# Minibinder design against a Hyphomicrobiales DUF3320 protein

The target is a DUF3320 domain-containing protein from Hyphomicrobiales, and the sequence used here may be just one domain of it. Its site is a largely nonpolar helical surface bordered by loops that carry several charged residues.

Target sequence: MAQTQPDPDAVDKQTSESAQNGDGRFRIADLSSFHADPDKFFDFSYRQTLHDMVQAVIEAEAPVREDILAQRIARAHGWQRTGRRIRDQIAKHLREVDRTDESSGDFLWKKGTVASRVAYRPPAGPAHRRAVGEIAIAELSDVVEANLALLDEDDPPLVLARLIDVERLSASARSRLEEAIERTRP

Starting 64-residue minibinder: SREAQARELVRRLEPGERAGDKKAQLVASMVRFALRLNNFGPTLWRFLAKEARKAIERLARERR

Modelled complex:
């Protein structure tokens, strides 16, 4: 394994504190830099653009539900729905990702990164909030593992909801949080 | 800032934590979790601030 060499030319560029490469927050992928063209979506000449957009969503959001990724791509093309033809076209660009089947849907992962626990990503702001079912179980497990004393509370799913900034706990959201709690119990 | 207030709440909970008070331990753990992530959404913050202040006030009464 080769060691990384330091960059001897970086001295004159250190005018601020070290910029963190990612602050650990969840952000919806910014697809605005791509030249999205809905008229070309199914054209062979567009396949590289679509591939790059799909990979940008994976890079920014994974682990991410496949239907949410499809919604990102559709919205970038001015569409509100993702019909089967659109989903099939997107799926052609998902051969190099890993998948997990969870109670709330299929999650896409960067290849080789599937894990039972990954760092929870709080939203970067209100526009980046995720529903409980949109958060991979591995992220929810991280919150439970970091706060094990919650297991002794009268209503552990409610405490977990508060920890991820969820005020109203629907029945489906409660069930998913219970699942994350049960995964943590020995 | 919420970060500064959170650090103060942890500081005020530390005597209870050292004394083995389970609620003080839990609340301090949750506030430290929020600090580590720099994550102070309004629902989370309202919950933490309320629970921390309740625990701190209870601990103060128990010392009398």
């Amino acid at each position: 394994m080769a060691q990384t060499q330091p960059d001897p030319d970086a001295v004159d560029k250190q005018t601020s504190e070290s910029a963190q490469n990612g602050d650990g927050r969840f952000r919806i992928a910014d697809l605005s830099s791509f030249h999205a063209d809905p008229d070309k979506f199914f054209d062979f000449s567009y396949r590289q653009t679509l591939h790059d957009m799909v990979q940008a969503v994976i890079e920014a959001e994974a682990p991410v539900r496949e239907d949410i990724l499809a919604q990102r791509i559709a919205r970038a093309h001015g569409w509100q729905r993702t019909g089967r033809r659109i989903r099939d076209q997107i799926a052609k660009h998902l051969r190099e990702v890993d998948r997990t089947d969870e109670s709330s849907g299929d999650f896409l992962w960067k290849k080789g990164t599937v894990a039972s626990r990954v760092a929870y990503r709080p939203p970067a702001g209100p526009a980046h909030r995720r529903a409980v079912g949109e958060i991979a179980i591995a992220e929810l497990s991280d919150v439970v593992e970091a706060n094990l004393a919650l297991l002794d509370e009268d209503d552990p799913p409610l405490v977990l909801a508060r920890l991820i900034d969820v005020e109203r706990l629907s029945a489906s959201a409660r069930s998913r949080l219970e699942e994350a709690i049960e995964r943590t119990r020995p | 800032s919420r970060e500064a207030q959170a650090r103060e709440l942890v500081r005020r909970l530390e005597p209870g934590e050292r004394a083995g008070d389970k609620k003080a331990q839990l609340v301090a753990s949750m506030v430290r979790f929020a600090l580590r992530l720099n994550n102070f959404g309004p629902t989370l913050w309202r919950f933490l601030a309320k629970e921390a202040r309740k625990a701190i006030e209870r601990l103060a009464r128990e010392r009398r």

Every structure and outcome described here is computed, not measured.

In the starting model, binder helix 2 lies across the target's V143, A146, N147, A149, L150, E153 and L163. The following binder loop reaches the target's R25 and P122, and helix 3 sits by its R162, L163, D165 and E167. Swaps always refer to binder residues. Each candidate is built on the baseline, the best design so far, and its swaps carry forward only if it beats that baseline.

## The edges of the site and the start of helix 3

Our model estimates that P42→E diminishes binding. The proline, early in helix 3, only grazes the target's D165, and the glutamate finds no lasting partner. Despite small gains along helix 2, the binder's T43 loses its hold on D165 and its L44 leaves the target's L163. Proline may help position this end of the helix.

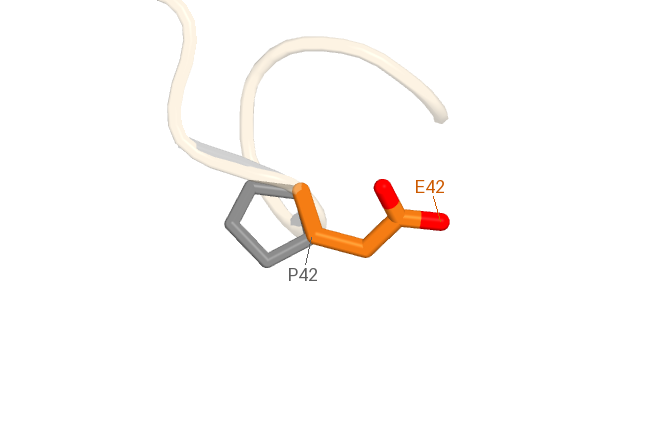
P42→E, with the old binder laid onto the new pose and no target residue near enough to draw; in close-ups the old side chain is gray, the new one orange and target residues blue. Only one of the repeated predictions is pictured each time, with dashes for its possible hydrogen bonds; the discussion ignores those that don't recur across predictions.

The variant with L26→A and P42→L shows reduced predicted binding. In helix 2, L26 covers the target's A149, L150 and E153, whereas alanine only brushes A149 and E153. L42 is as peripheral as the proline, and the binder's T43 again stops resting against D165. Either swap could be responsible.

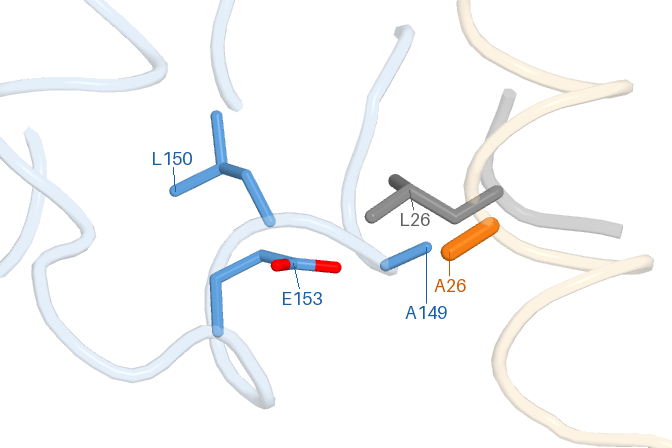
L26→A beside target residues A149, L150 and E153.

With L37→F and N39→R in place, the binder is predicted to underperform the baseline by a wide margin. L37, at the end of helix 2, skims the target's R25 and Y120, and loop residue N39 rests on its P122. The candidate cannot be placed reliably, so crowding by phenylalanine and repulsion between arginine and the target's R25 are only guesses.

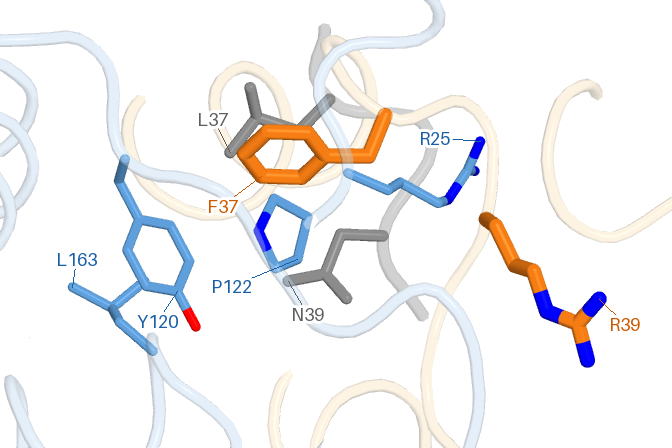
L37→F and N39→R near target residues R25, Y120, P122 and L163.

Our model estimates that T43→V boosts binding, and this candidate becomes the baseline. Both helix 3 residues lie against the target's D165 and E167 and hydrogen-bond to D165 through their backbone, so the contacts do not explain the gain. Valine trades threonine's hydroxyl for a methyl, which may be easier to bury.

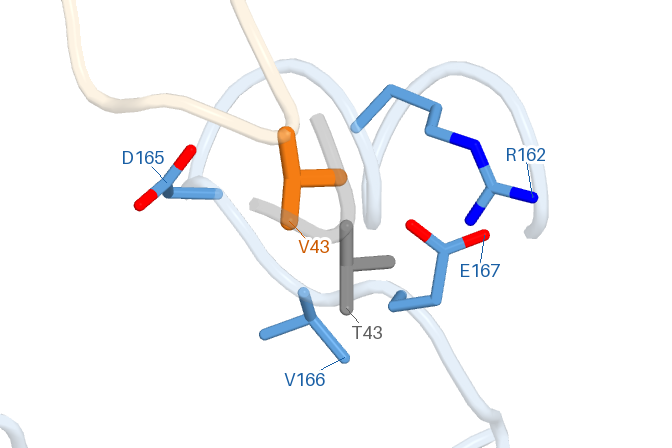
T43→V among target residues R162, D165, V166 and E167.

## The two phenylalanines and their surroundings

The variant with F33→R and F47→E shows sharply reduced predicted binding. F33, in helix 2, lies on the target's V143, A146, N147 and L163, and F47, in helix 3, on its V159 and R162. No dependable pose emerges. Putting charges on these mostly nonpolar surfaces is probably costly, though the two effects cannot be separated.

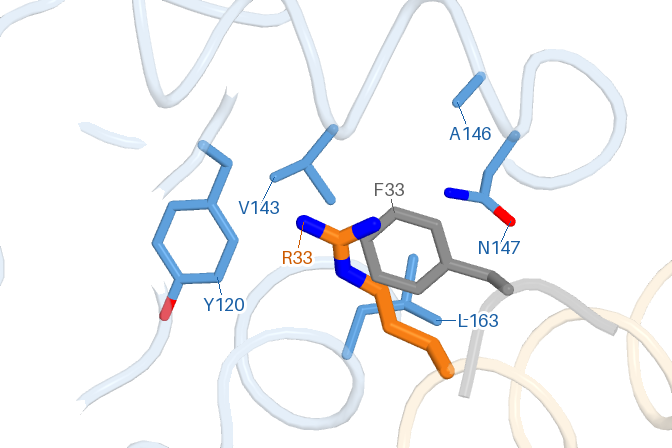
F33→R with target residues Y120, V143, A146, N147 and L163.

With F47→W in place, the binder is predicted to underperform the baseline. Tryptophan keeps the contact with the target's R162 but loses V159, which the binder's M30 now touches. The larger ring seems to fit this spot less well.

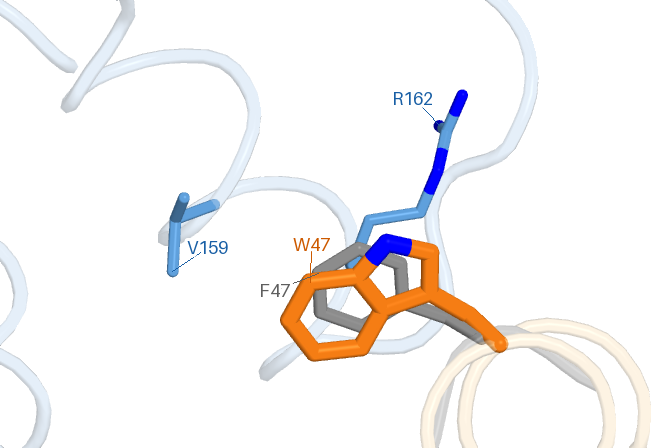
F47→W beside target residues V159 and R162.

Our model estimates that N39→H and L44→T together boost binding, and both join the baseline. Histidine extends the loop's contact from the target's P122 to P123, and the binder's L37 settles against the target's Y120. In helix 3, threonine gives up leucine's contact with the target's L163 and keeps the backbone hydrogen bond to D165, while its hydroxyl bonds to the backbone of R162 and D165. A small polar residue plausibly suits this exposed backbone, but neither swap is tested alone.

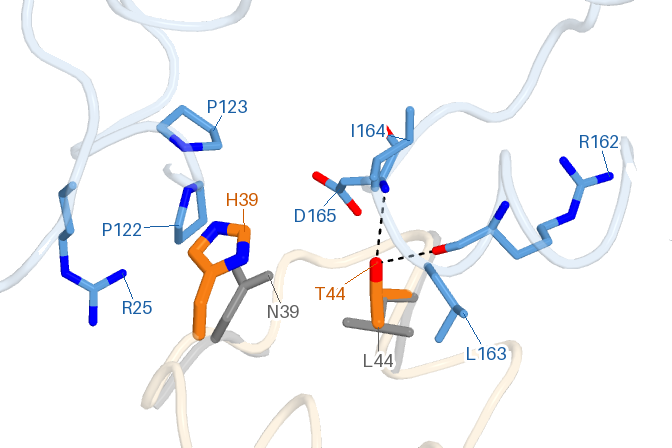
N39→H and L44→T with target residues R25, P122, P123 and R162 through D165.

## Helix 2 and the facing side of helix 3

The variant with F33→M and R36→K shows essentially unchanged predicted binding, so the baseline stays. Methionine retains only V143 of the ring's target partners, and lysine loses arginine's faint contact with A146. The binder's L37 and H39 also shed contacts. New hydrogen bonds may compensate, running from binder S29 and M30 to the target's N147 and from H39 to the backbone of its L163.

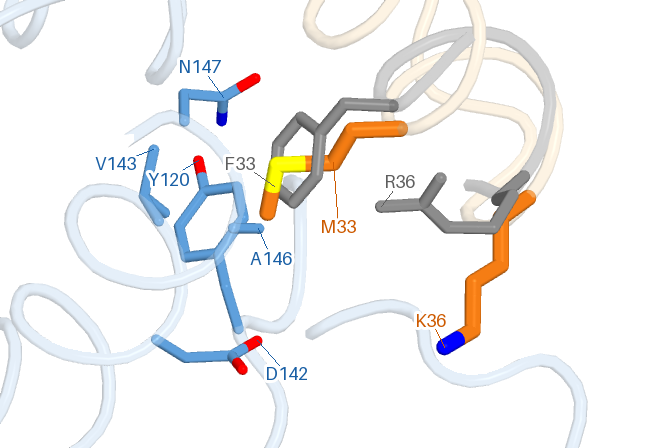
F33→M and R36→K near target residues Y120, D142, V143, A146 and N147.

With L37→W and F47→E in place, the binder is predicted to fall far short of the baseline. L37 now nestles against the target's Y120 and P122, with a backbone hydrogen bond to R25, while F47 covers its V159 and R162. The candidate's placement is too uncertain to interpret. Tryptophan may be too bulky, or glutamate a poor substitute for the ring.

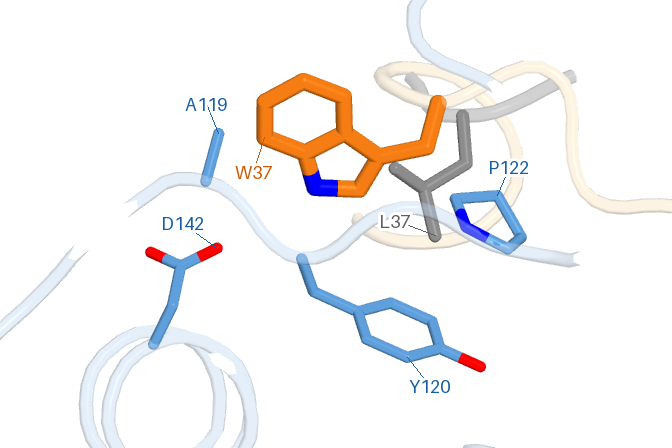
L37→W near target residues A119, Y120, P122 and D142.

Our model estimates that F33→I and L48→N together greatly diminish binding. These swaps remove the ring spanning the target's V143, A146 and N147, and a helix 3 leucine that only grazes its L163. With no trustworthy pose, the cause is open: isoleucine may lack the reach, or asparagine may unsettle the binder's own helix.

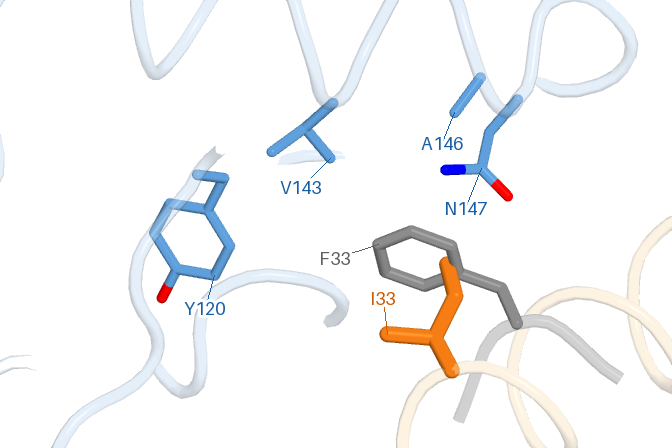
F33→I with target residues Y120, V143, A146 and N147.

The F47→P variant shows reduced predicted binding. Proline holds neither of the target's V159 and R162, and it tends to distort helices. Other binder residues pick up R162 and L163, but K23 loses its salt bridge to the target's E153, L26 leaves L150, and T44 loses its bond to the D165 backbone. The interface appears to shift well beyond the swap.

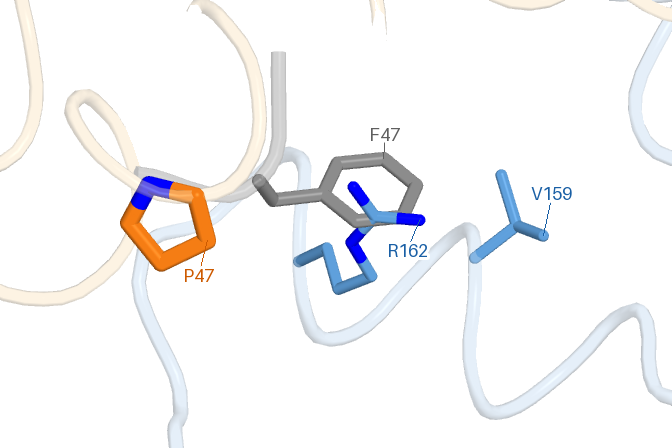
F47→P beside target residues V159 and R162.

With L26→F and A34→I in place, the binder is predicted to outperform the baseline, and both helix 2 swaps carry forward. Phenylalanine offers a broader face to the same target residues, A149, L150 and E153. Isoleucine reaches the target's L163, where alanine makes no lasting contact. Either could help by burying more nonpolar surface.

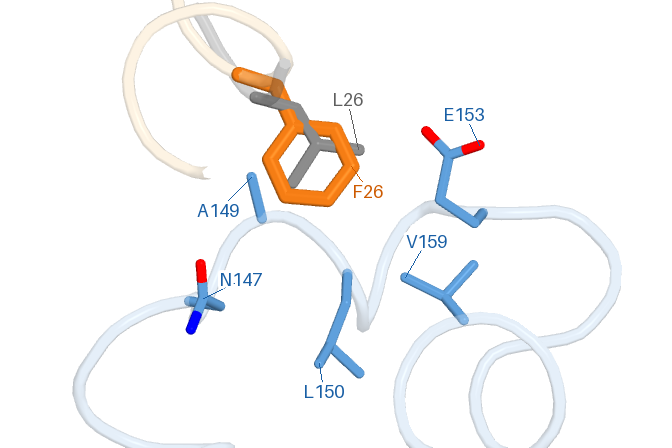
L26→F among target residues N147, A149, L150, E153 and V159.

## The loop and the helices on either side

Our model estimates that H39→W leaves binding about the same, so histidine stays. Tryptophan keeps the target's P122 and P123 and adds R25 and D165, while the target's L163 exchanges binder I34 for T44 as a partner. The loop has room for a large ring, but wider contact brings no evident benefit.

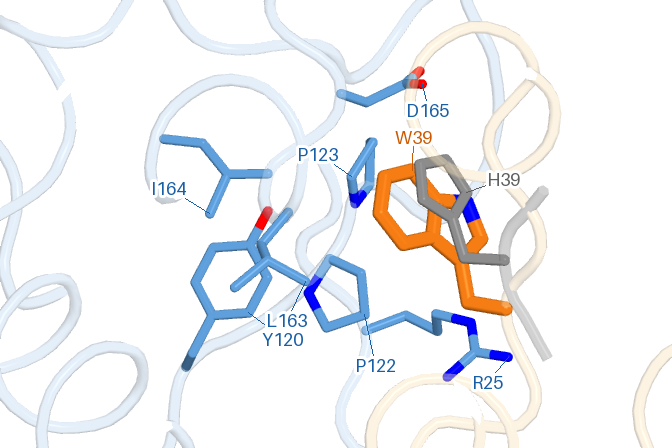
H39→W with target residues R25, Y120, P122, P123 and L163 through D165.

The variant with M30→L and R46→Y shows roughly unchanged predicted binding and is not adopted. In helix 2, leucine keeps methionine's contact with the target's L163 and adds N147. In helix 3, tyrosine forfeits arginine's salt bridge to the target's E167 and finds no replacement. The bridge may matter little, or the swaps may offset each other.

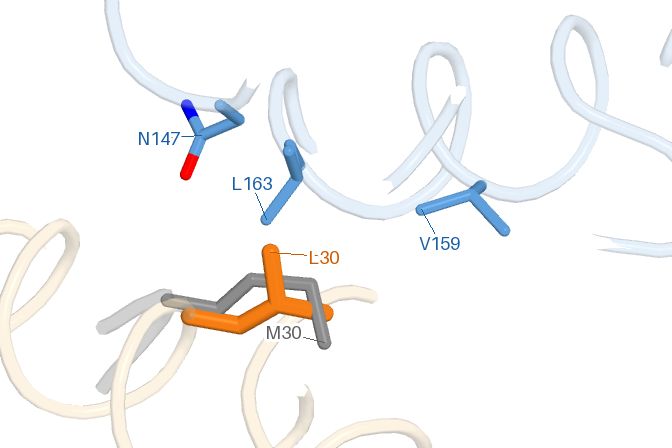
M30→L beside target residues N147, V159 and L163.

With K23→E and F33→I in place, the binder is predicted to underperform the baseline badly. Glutamate breaks helix 2's salt bridge to the target's E153 and puts like charges near each other. Isoleucine holds A146 but loses V143 and N147. Although H39 gains a hydrogen bond, binder I34, L37 and H39 lose the target's L163, Y120 and P123, respectively. Both swaps are plausible causes.

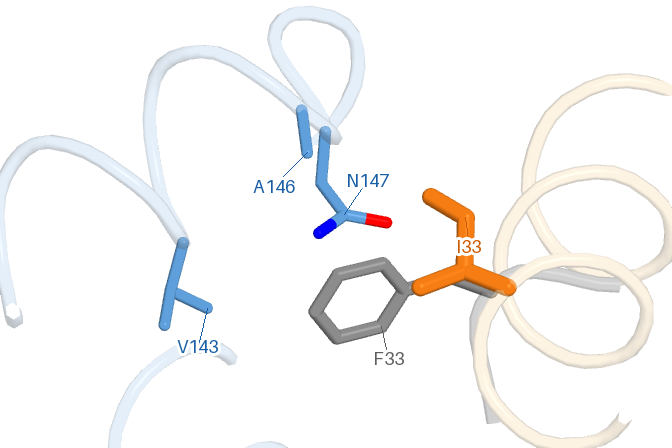
F33→I with target residues V143, A146 and N147.

Our model estimates that F33→A greatly diminishes binding. Alanine leaves the target's V143 and A146 and only brushes N147, and the neighboring binder residue I34 loses the target's L163. This swap isolates position 33. Together with the methionine and isoleucine candidates, it suggests that the side chain needs to reach V143.

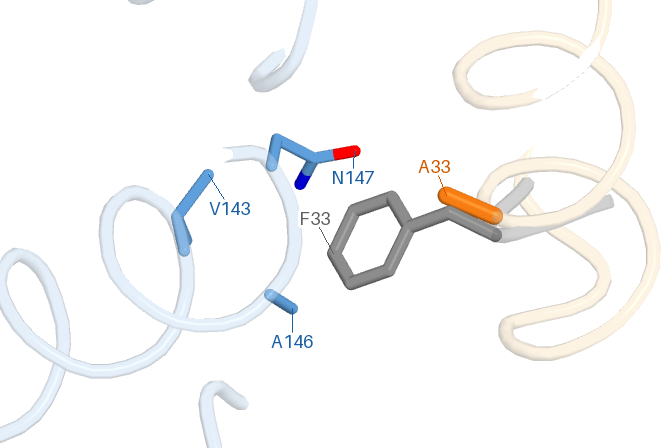
F33→A with target residues V143, A146 and N147.

The variant with V43→I and L48→Y shows reduced predicted binding. Isoleucine keeps valine's contacts and adds the target's V166. Tyrosine, replacing a leucine with no lasting target contact, lies against R162 and L163 and hydrogen-bonds to the V159 backbone. Other binder residues gain contacts too, but F26, I34 and L37 lose the target's L150, L163 and Y120, respectively. Extra bulk on helix 3 may pry helix 2 out of position.

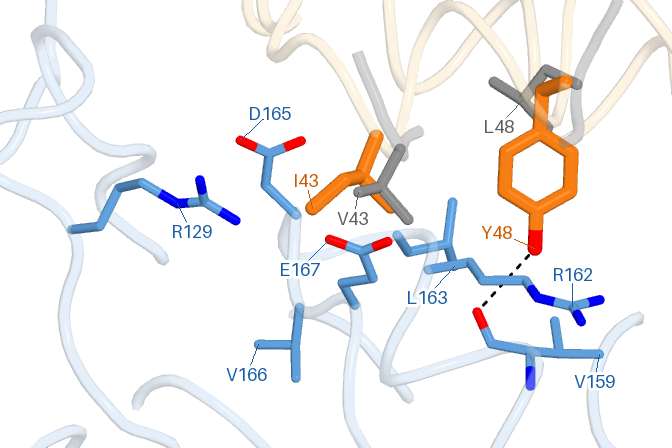
V43→I and L48→Y among target residues R129, V159, R162, L163 and D165 through E167.

## The assembled interface

The best design carries L26→F, A34→I, N39→H, T43→V and L44→T. It is predicted to bind far better than the start, with a confidently modelled interface.

Final sequence: SREAQARELVRRLEPGERAGDKKAQFVASMVRFILRLNHFGPVTWRFLAKEARKAIERLARERR

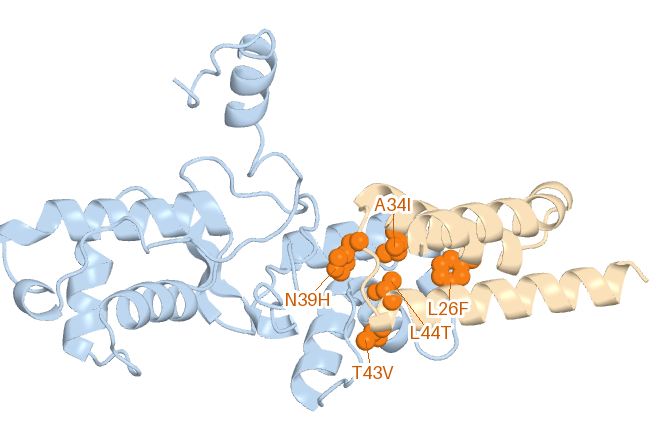
The whole final complex, with the target pale blue, the binder pale orange and side chains that differ from the start as orange spheres.

## What this target wants from a binder

The predictions favor a nonpolar face on binder helix 2, anchored by F33 over the target's V143, A146 and N147. Methionine is tolerated there alongside R36→K. Binder F26 covers the target's A149, L150 and E153, while I34 and methionine or leucine at 30 meet its L163. Binder L37 fits against the target's Y120 and P122, N38 hydrogen-bonds to its R25 through the backbone, and a ring at 39 covers its P122 and P123.

On helix 3, the predictions favor keeping P42, with valine at 43 against the target's D165 and E167, threonine at 44 bonding to the target backbone, and phenylalanine at 47 over its V159 and R162. Binder K23 and R46 pair with the target's E153 and E167, though neither salt bridge is tested alone.

The clearest swaps to avoid are alanine at binder position 33, tryptophan or proline at 47, and glutamate at 42. Isoleucine at 33, aromatics at 37, arginine at 33 or 39, glutamate at 23 or 47, alanine at 26, and asparagine or tyrosine at 48 also fare poorly in the predictions, but each appears only alongside another swap.